Side-chain changes in a minibinder directed at dephospho-CoA kinase

The binder covered a largely helical surface of an actinomycete dephospho-CoA kinase, where a nonpolar patch of phenylalanine, leucine and valine lay beside a more charged, arginine-rich region. All structures and outcomes for this 66-residue minibinder were computed, and none was measured.

Target sequence: MIRIGLTGGIGAGKSTAARHFARLGAHLIDADVLAREVLDPGTPGLAAVVDRFGPGVLAPAEPGDDRGDAGGPDRLDRLDRPRLAAIVFDDAAALADLNSIVHPLVHRRTREELDRIARAEPDAVVVHDIPLLYEAGLAGQMDLVVVVSAEPQVRVERAVARGMDAADVRRRIAGQADDARRESIADVVLRNDGAEADLAEQVRAVWRERVLPLLAARA

Starting binder: SRRRLRRSRRFRRLVRRLYRFMRRVMGGNGFPDIFEDLVFEAESDDDLPERVLQRVLLYPIYRRRR

The two are predicted to dock like this:
Amino acid sequence: MIRIGLTGGIGAGKSTAARHFARLGAHLIDADVLAREVLDPGTPGLAAVVDRFGPGVLAPAEPGDDRGDAGGPDRLDRLDRPRLAAIVFDDAAALADLNSIVHPLVHRRTREELDRIARAEPDAVVVHDIPLLYEAGLAGQMDLVVVVSAEPQVRVERAVARGMDAADVRRRIAGQADDARRESIADVVLRNDGAEADLAEQVRAVWRERVLPLLAARA
Amino acid sequence: SRRRLRRSRRFRRLVRRLYRFMRRVMGGNGFPDIFEDLVFEAESDDDLPERVLQRVLLYPIYRRRR
């Protein structure tokens, strides 16, 4: 199994690069999806959250929300995520307690996904879509680190084309860790300043020149 | 459209509140990229707080608070 860490700044095209890796046969693991799933109805994560924060963090029952396909043998409650957010936004101790519940569950869930993939496909390539890759110091856990980059002006233009305020976007990009710092942990930098086809060709080149040799070396 | 632009006064206040919260929790490093992605992906006023919470729960720097 080869583990690729994928990251990039706003407007750089990280999700586009991820789709091209998937077209080549990579499995995508999205850390945000796993973090959501560990607090889904019927999970030990939700039970632990209710134990710490009380049943007031559960969503009110609605007619039509109680569908048979949503639960197992027992009726399953859902987390009121906005309410939980409101509790922890102003209470650092509460947020620390919530992190203590969630982090080990996300770690376990990630290992379970990797094991499932490895059982089905021992030579699998996995792309970890991790927005926190640099900030969390996770680069050392990857076989290959790929950073998607674009010129700041291109990133502003793309964000504005999607309806964001230009002054806000420019201010936020100016306050970010610069691309050189992210690129310093990269094994490969993908340049997404042009057409999607150019990015797709770079992904194919990475697959041919870096990913396939790593797979062969592990065989 | 797949994404809706939210320019209401209420939404702008929410964005500022959540920006300050994430900056406090994450200490400033890497934060702008993460926050911009969350604002870009949000579908509603209620969606953004949920996305902010989920991302903060993944952030290892928060675990350094003892």
């Amino acid at each position: 199994m080869i583990r690729i860490g994928l990251t990039g700044g706003i407007g750089a095209g990280k999700s586009t690069a991820a789709r091209h890796f998937a077209r080549l046969g990579a499995h995508l693991i999205d850390a945000d999806v796993l973090a959501r799933e560990v607090l889904d109805p019927g999970t030990p994560g939700l039970a632990a959250v209710v134990d710490r924060f009380g049943p007031g963090v559960l969503a009110p029952a609605e007619p039509g929300d109680d569908r048979g396909d949503a639960g197992g043998p027992d009726r399953l409650d859902r987390l009121d995520r906005p309410r939980l957010a409101a509790i922890v936004f102003d209470d650092a101790a509460a947020l620390a307690d919530l992190n203590s519940i969630v982090h080990p569950l996300v770690h376990r869930r990630t290992r379970e996904e990797l094991d499932r993939i490895a059982r089905a496909e021992p030579d699998a390539v996995v792309v970890h879509d991790i927005p926190l890759l640099y900030e969390a110091g996770l680069a050392g856990q990857m076989d290959l680190v790929v950073v998607v980059s674009a010129e700041p002006q291109v990133r502003v233009e793309r964000a504005v084309a999607r309806g964001m305020d230009a002054a806000d976007v420019r201010r936020r990009i100016a306050g970010q860790a610069d691309d050189a710092r992210r690129e310093s942990i990269a094994d490969v930098v993908l340049r997404n300043d042009g057409a999607e086809a150019d990015l797709a060709e770079q992904v194919r080149a990475v697959w041919r020149e870096r990913v396939l040799p790593l797979l062969a070396a592990r065989a | 459209s797949r994404r809706r632009l939210r320019r209401s006064r209420r939404f702008r206040r929410l964005v500022r509140r959540l920006y300050r919260f994430m900056r406090r929790v994450m200490g400033g490093n890497g934060f702008p990229d993460i926050f911009e992605d969350l604002v870009f992906e949000a579908e509603s006023d209620d969606d953004l707080p949920e996305r902010v919470l989920q991302r903060v729960l993944l952030y290892p720097i928060y675990r350094r608070r003892r």

Initially, binder helices 2 and 4 shared the nonpolar patch, while helix 3 faced target Arg162, Met164 and Arg172. Each round altered the best design so far, termed the parent.

1. For the G30D+E36Y variant, the predicted strength of binding grew. In helix 3, binder Glu36 had touched target Ile10 and formed a salt bridge with Arg172; the tyrosine instead lay against Met164 and Arg172. Binder Val39 and Phe40 also gained contacts, whereas position 30 stayed marginal. An aromatic ring may suit the long methionine and arginine side chains, although neither change was tested alone. Both were carried forward.

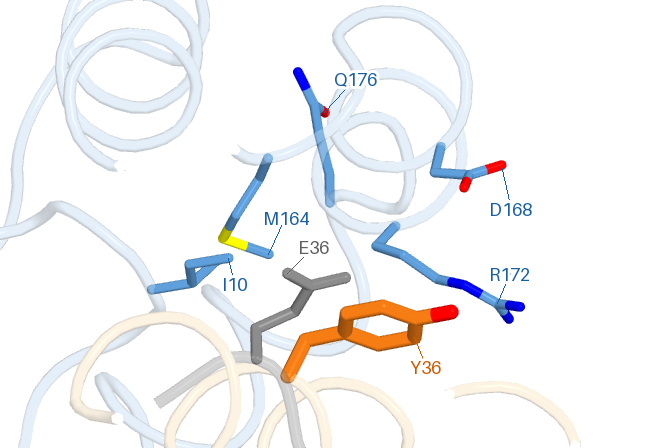
E36Y, with the old side chain in gray, the new one in orange and target residues, including Ile10, Met164 and Arg172, in blue. Only one of the repeated predictions is pictured each time, with dashes for its possible hydrogen bonds; a bond that most other predictions lack is treated as absent in the text.

2. The modelled interaction of the E41T+R55K variant lost much of the parent's strength, and no reliable pose emerged. Binder Arg55, in helix 4, had paired with target Asp32 and rested on Pro131, while Glu41, in helix 3, had only grazed target Ser15 and Arg162. Lysine retains the charge but lacks arginine's broad, hydrogen-bonding guanidinium group, a possible cause that could not be separated from E41T.

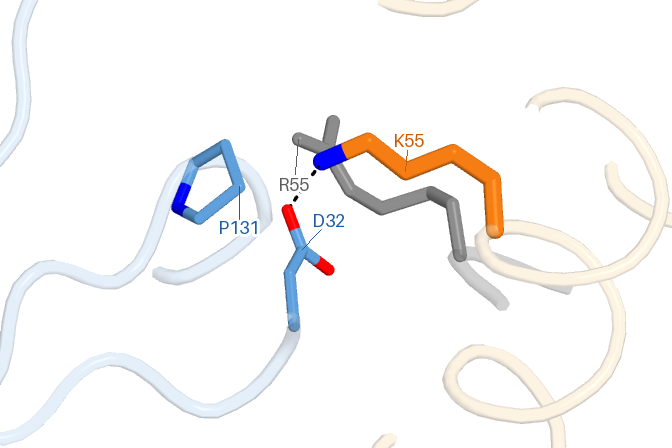
R55K beside target Asp32 and Pro131.

3. Relative to the parent, Y36E+F40D greatly weakened the predicted association, and the binder could not be placed with confidence. Its Tyr36 had engaged target Met164 and Arg172, and its Phe40 had nestled among target Ile10, Gly11, Arg158, Ala159, Arg162 and Met164. Because the starting design had tolerated Glu36, suspicion fell mainly on replacing the well-packed phenyl ring with a small, charged group.

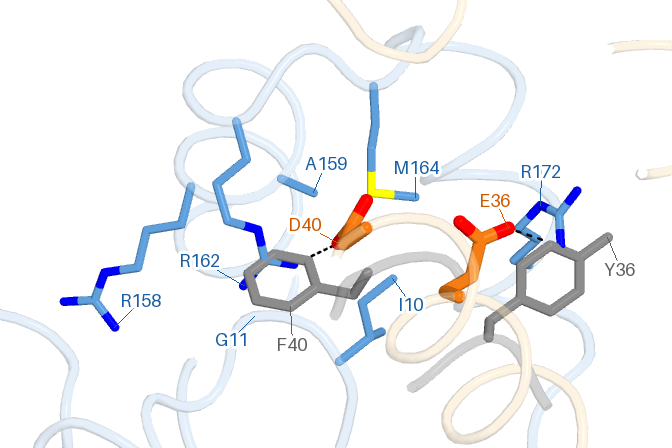
Y36E+F40D among target Ile10, Arg158, Arg162, Met164 and Arg172.

4. For P49M+Y62F, computed binding strength rose. In helix 4, binder Pro49 had touched target Phe89, and methionine extended this to Ala85 and Ala86. Binder Tyr62 had lacked a stable partner, whereas phenylalanine met target Leu132, Ala136 and Leu138. Added nonpolar packing at either end of the helix plausibly accounted for the gain, and both changes entered the parent.

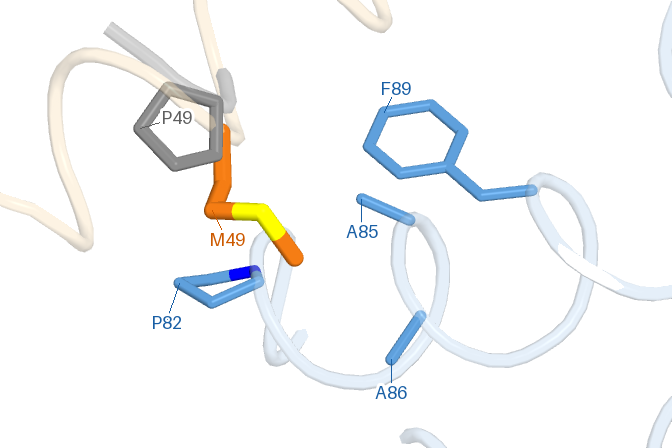
P49M with target Pro82, Ala85, Ala86 and Phe89.

5. The predicted interaction of the D33K variant lost strength against the parent. Binder Asp33, in helix 3, had formed salt bridges with target Arg155 and Arg182, despite lying near Asp178. Lysine exchanged these for contact with target Gln176 and a backbone hydrogen bond to Arg172, and helix 1 also lost contacts. The arginine-rich surroundings probably favored a negative charge.

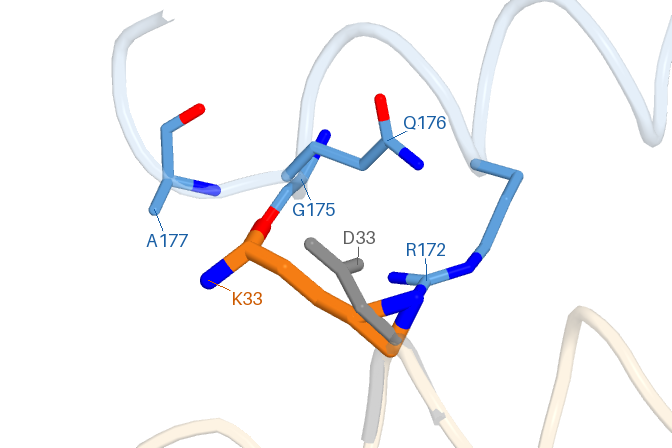
D33K near target Arg172 and Gln176, with the old binder laid onto the new pose.

6. Q54N+I61N left the expected association about where it had been. In helix 4, binder Gln54 had hydrogen-bonded to target Arg36; the shorter asparagine bonded to the target backbone at Asp32 and Arg36. Binder Asn61 gave up the isoleucine's packing against target His103 and Val106. The changes may have offset each other, or each may have mattered little. The parent was retained.

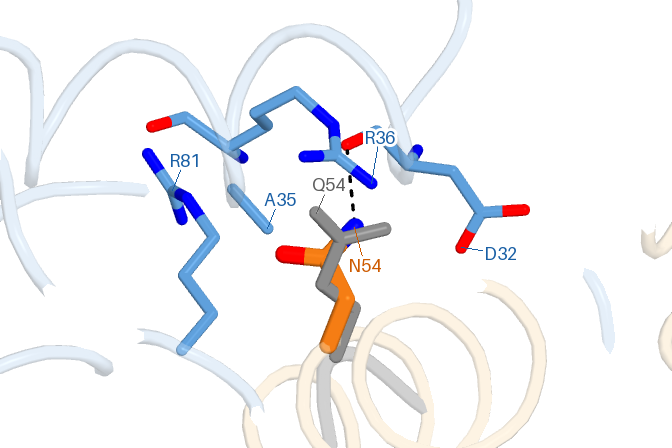
Q54N with target Asp32, Ala35, Arg36 and Arg81.

7. For the Y36H+L58Y variant, predicted binding strength declined. Histidine at binder position 36 still touched target Arg172 but lost the tyrosine's hydrogen bond to it, along with the Met164 contact. In helix 4, Leu58 had lain against target Ala31, Asp32 and Ala35; tyrosine left Ala31, reached Leu132 and hydrogen-bonded to Asp32. The new bond apparently did not repay the losses, which included helix 1 contacts, though either change could have been responsible.

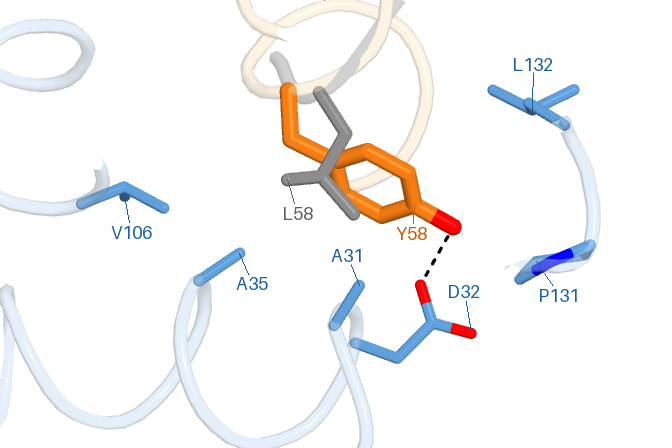
L58Y with target Ala31, Asp32, Ala35 and Leu132.

8. The modelled interaction of the P60L variant gained strength over the parent. Binder Pro60 had scarcely reached target Asn99 and His103, whereas leucine settled against Leu95 and Asn99. The pose shifted, adding a salt bridge from binder Asp37 to target Arg172 and releasing helix 1 contacts. Leucine probably extended the nonpolar face, and may also have steadied helix 4 by restoring the backbone amide hydrogen that proline lacks. The change was kept.

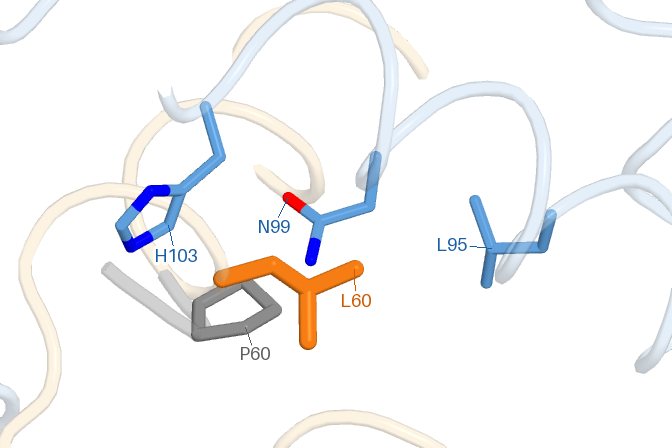
P60L beside target Leu95, Asn99 and His103.

9. Compared with the parent, N29D+L57A sharply weakened the computed association. Binder Leu57, in helix 4, had rested on target Leu98, but alanine only brushed Asn99 and Val102. Binder loop residue 29 largely lost its contact with target Arg181, despite acquiring a complementary charge. A gap in the nonpolar interface was a likely explanation, although the loop change may have contributed.

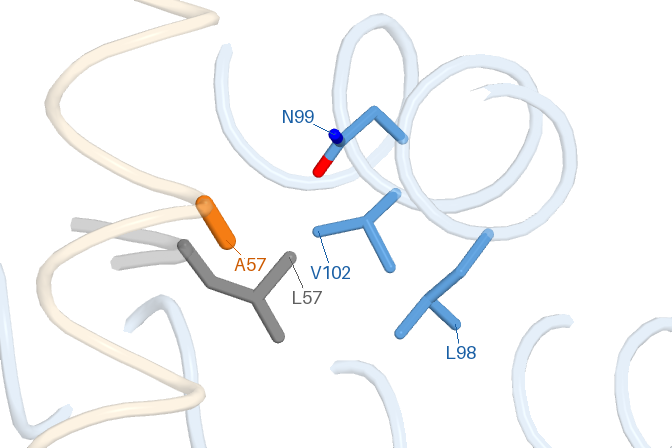
L57A with target Leu98, Asn99 and Val102.

10. For I61Y+R64L, the predicted strength of binding stayed about the same. Binder Tyr61 preserved the isoleucine's packing with target His103, Val106 and His107, but not its Val102 contact or backbone hydrogen bonds. In the binder's terminal loop, residue 64 traded a backbone hydrogen bond with target Ala136 for one with His103. This region seemed to accommodate a larger ring without evident benefit, and neither change was adopted.

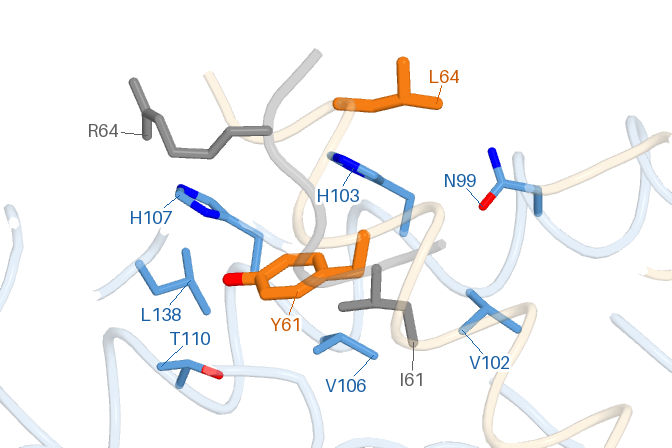
I61Y+R64L near target Val102, His103, Val106 and His107.

11. The computed interaction of the F21M+R63F variant was weaker than the parent's. Binder Phe21, in helix 2, had spanned target Phe89 and Leu95; methionine reached only Phe89. Binder loop residue 63, previously peripheral, now lay against target Glu135 and Ala136, but neighboring Arg64 lost its backbone hydrogen bond to the target. Reduced coverage of the nonpolar patch, a disturbed loop or both could have explained the decline.

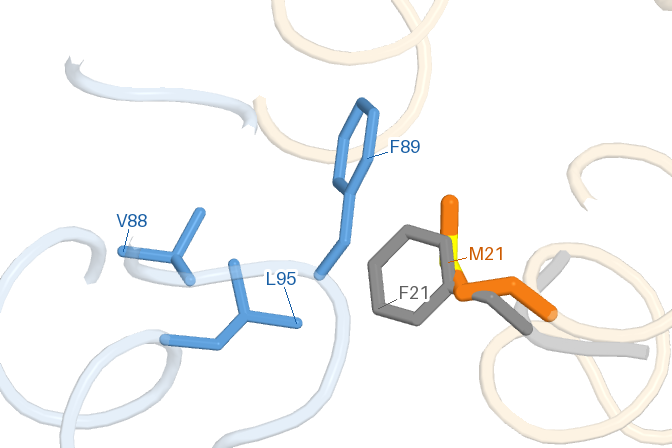
F21M with target Val88, Phe89 and Leu95.

12. Relative to the parent, F21W+Y36D weakened the modelled association severely. Binder Trp21 kept target Phe89 but touched Asp90 in place of Leu95, and binder Leu53 lost its own contact with that phenylalanine. Binder Asp36, like the tyrosine, contacted target Arg172, yet formed no salt bridge. The indole may have fitted the patch poorly, and aspartate offered less packing surface than tyrosine; their shares were unresolved.

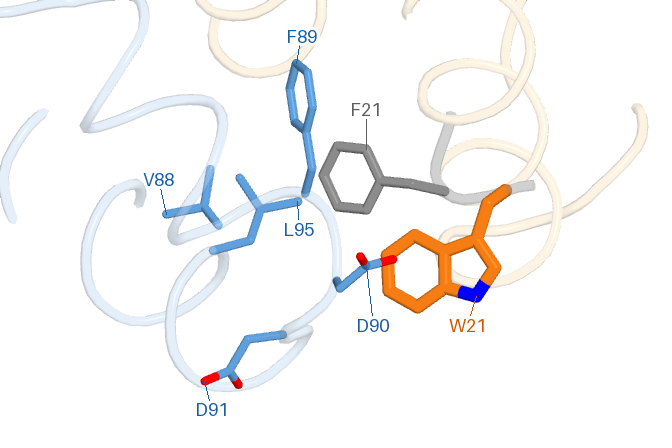
F21W with target Phe89, Asp90 and Leu95.

13. For the V25M+D37Y variant, expected binding strength fell. Binder residue 25, in helix 2, touched target Leu95 both before and after. In helix 3, Tyr37 reached target Ile10 and Met164 and hydrogen-bonded to Arg162, at the expense of the aspartate's salt bridge with Arg172. That ion pair may have been worth more than the new contacts, though a cost from the longer methionine was not excluded.

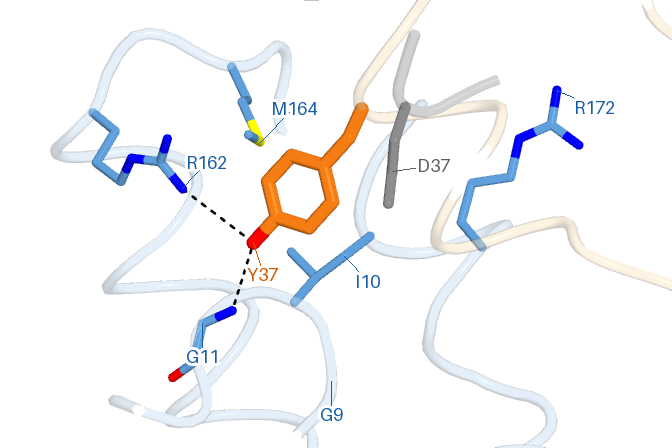
D37Y among target Ile10, Arg162, Met164 and Arg172.

14. The predicted interaction of the L57K variant fell far below the parent's. Lysine abandoned the leucine's contact with target Leu98, hydrogen-bonded to the backbone of target Ala35 and brought its positive charge close to Arg81. This single change isolated binder position 57. Lost hydrophobic packing, probably compounded by repulsion, was an explanation that also agreed with the alanine variant of round 9.

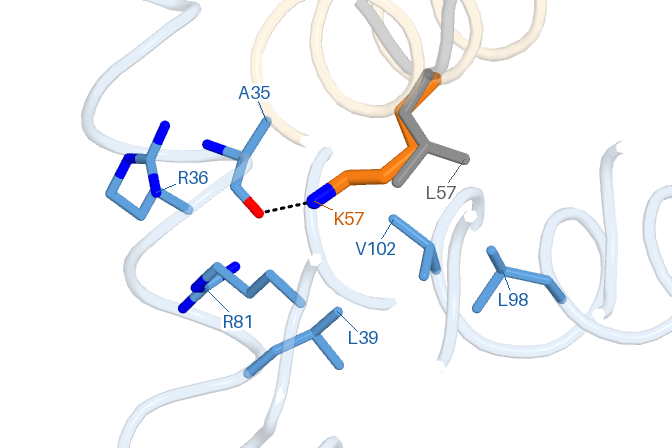
L57K with target Ala35, Arg81, Leu98 and Val102.

15. Against the parent, E50K+V52W greatly reduced the computed association. In helix 4, binder Glu50 had lain against target Arg81; lysine remained there with the opposite charge and also touched Pro82. Binder Trp52 added target Ala85 and Val88 to the valine's Phe89 contact, but binder Leu53 lost Phe89 and binder Gln54 lost a hydrogen bond to target Asp32. Repulsion, crowding or both may have outweighed the added packing.

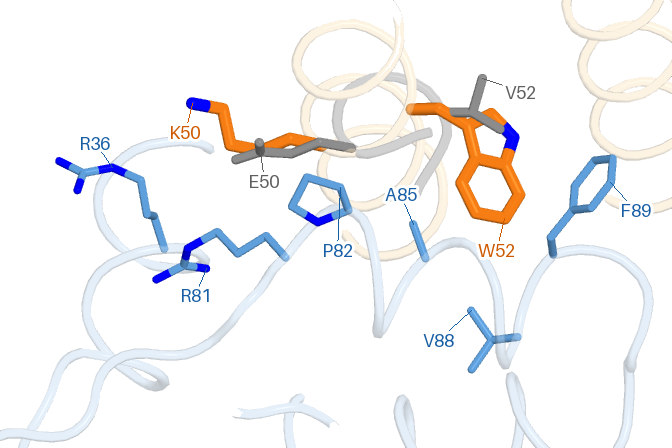
E50K+V52W with target Arg81, Pro82, Ala85, Val88 and Phe89.

The best design overall arose in round 8 and carried G30D+E36Y+P49M+P60L+Y62F. It was predicted to bind far better than the starting design, with a confidently modelled interface.

Final binder: SRRRLRRSRRFRRLVRRLYRFMRRVMGGNDFPDIFYDLVFEAESDDDLMERVLQRVLLYLIFRRRR

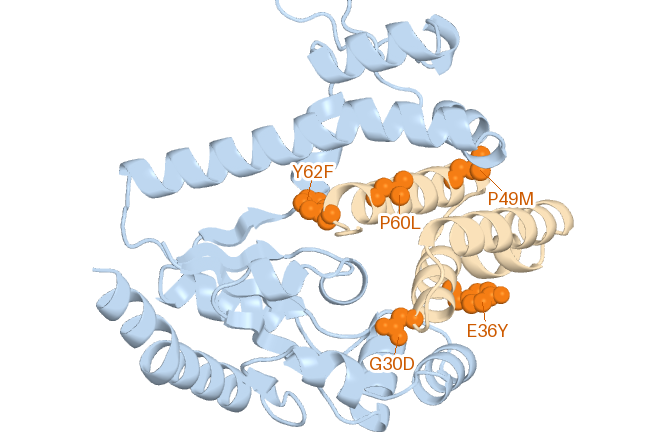
The final complex, with the target in pale blue, the binder in pale orange and side chains that differ from the start as orange spheres.

The predictions favored a broad nonpolar face on binder helices 2 and 4. Single changes supported leucine at position 57, against target Leu98, and at position 60, against target Leu95 and Asn99. Binder Phe21, Met49, Val52 and Leu53 surrounded target Phe89, while binder Phe62 finished against a patch including target Val106, Ile130 and Leu138; support for these came from paired changes or contacts alone. Binder positions 54, 61 and 64 appeared more permissive.

On binder helix 3, the predictions favored aromatic side chains at 36 and 40, beside target Arg172 and Met164, and acidic ones at 33 and 37, with only position 33 tested alone. They argued against lysine at binder positions 33 and 57. Less certainly, because these changes came in pairs, they also disfavored shortening Leu57, placing a charge at 40 or a positive one at 50, replacing Phe21 or Arg55, and introducing bulky rings at 52 or 58.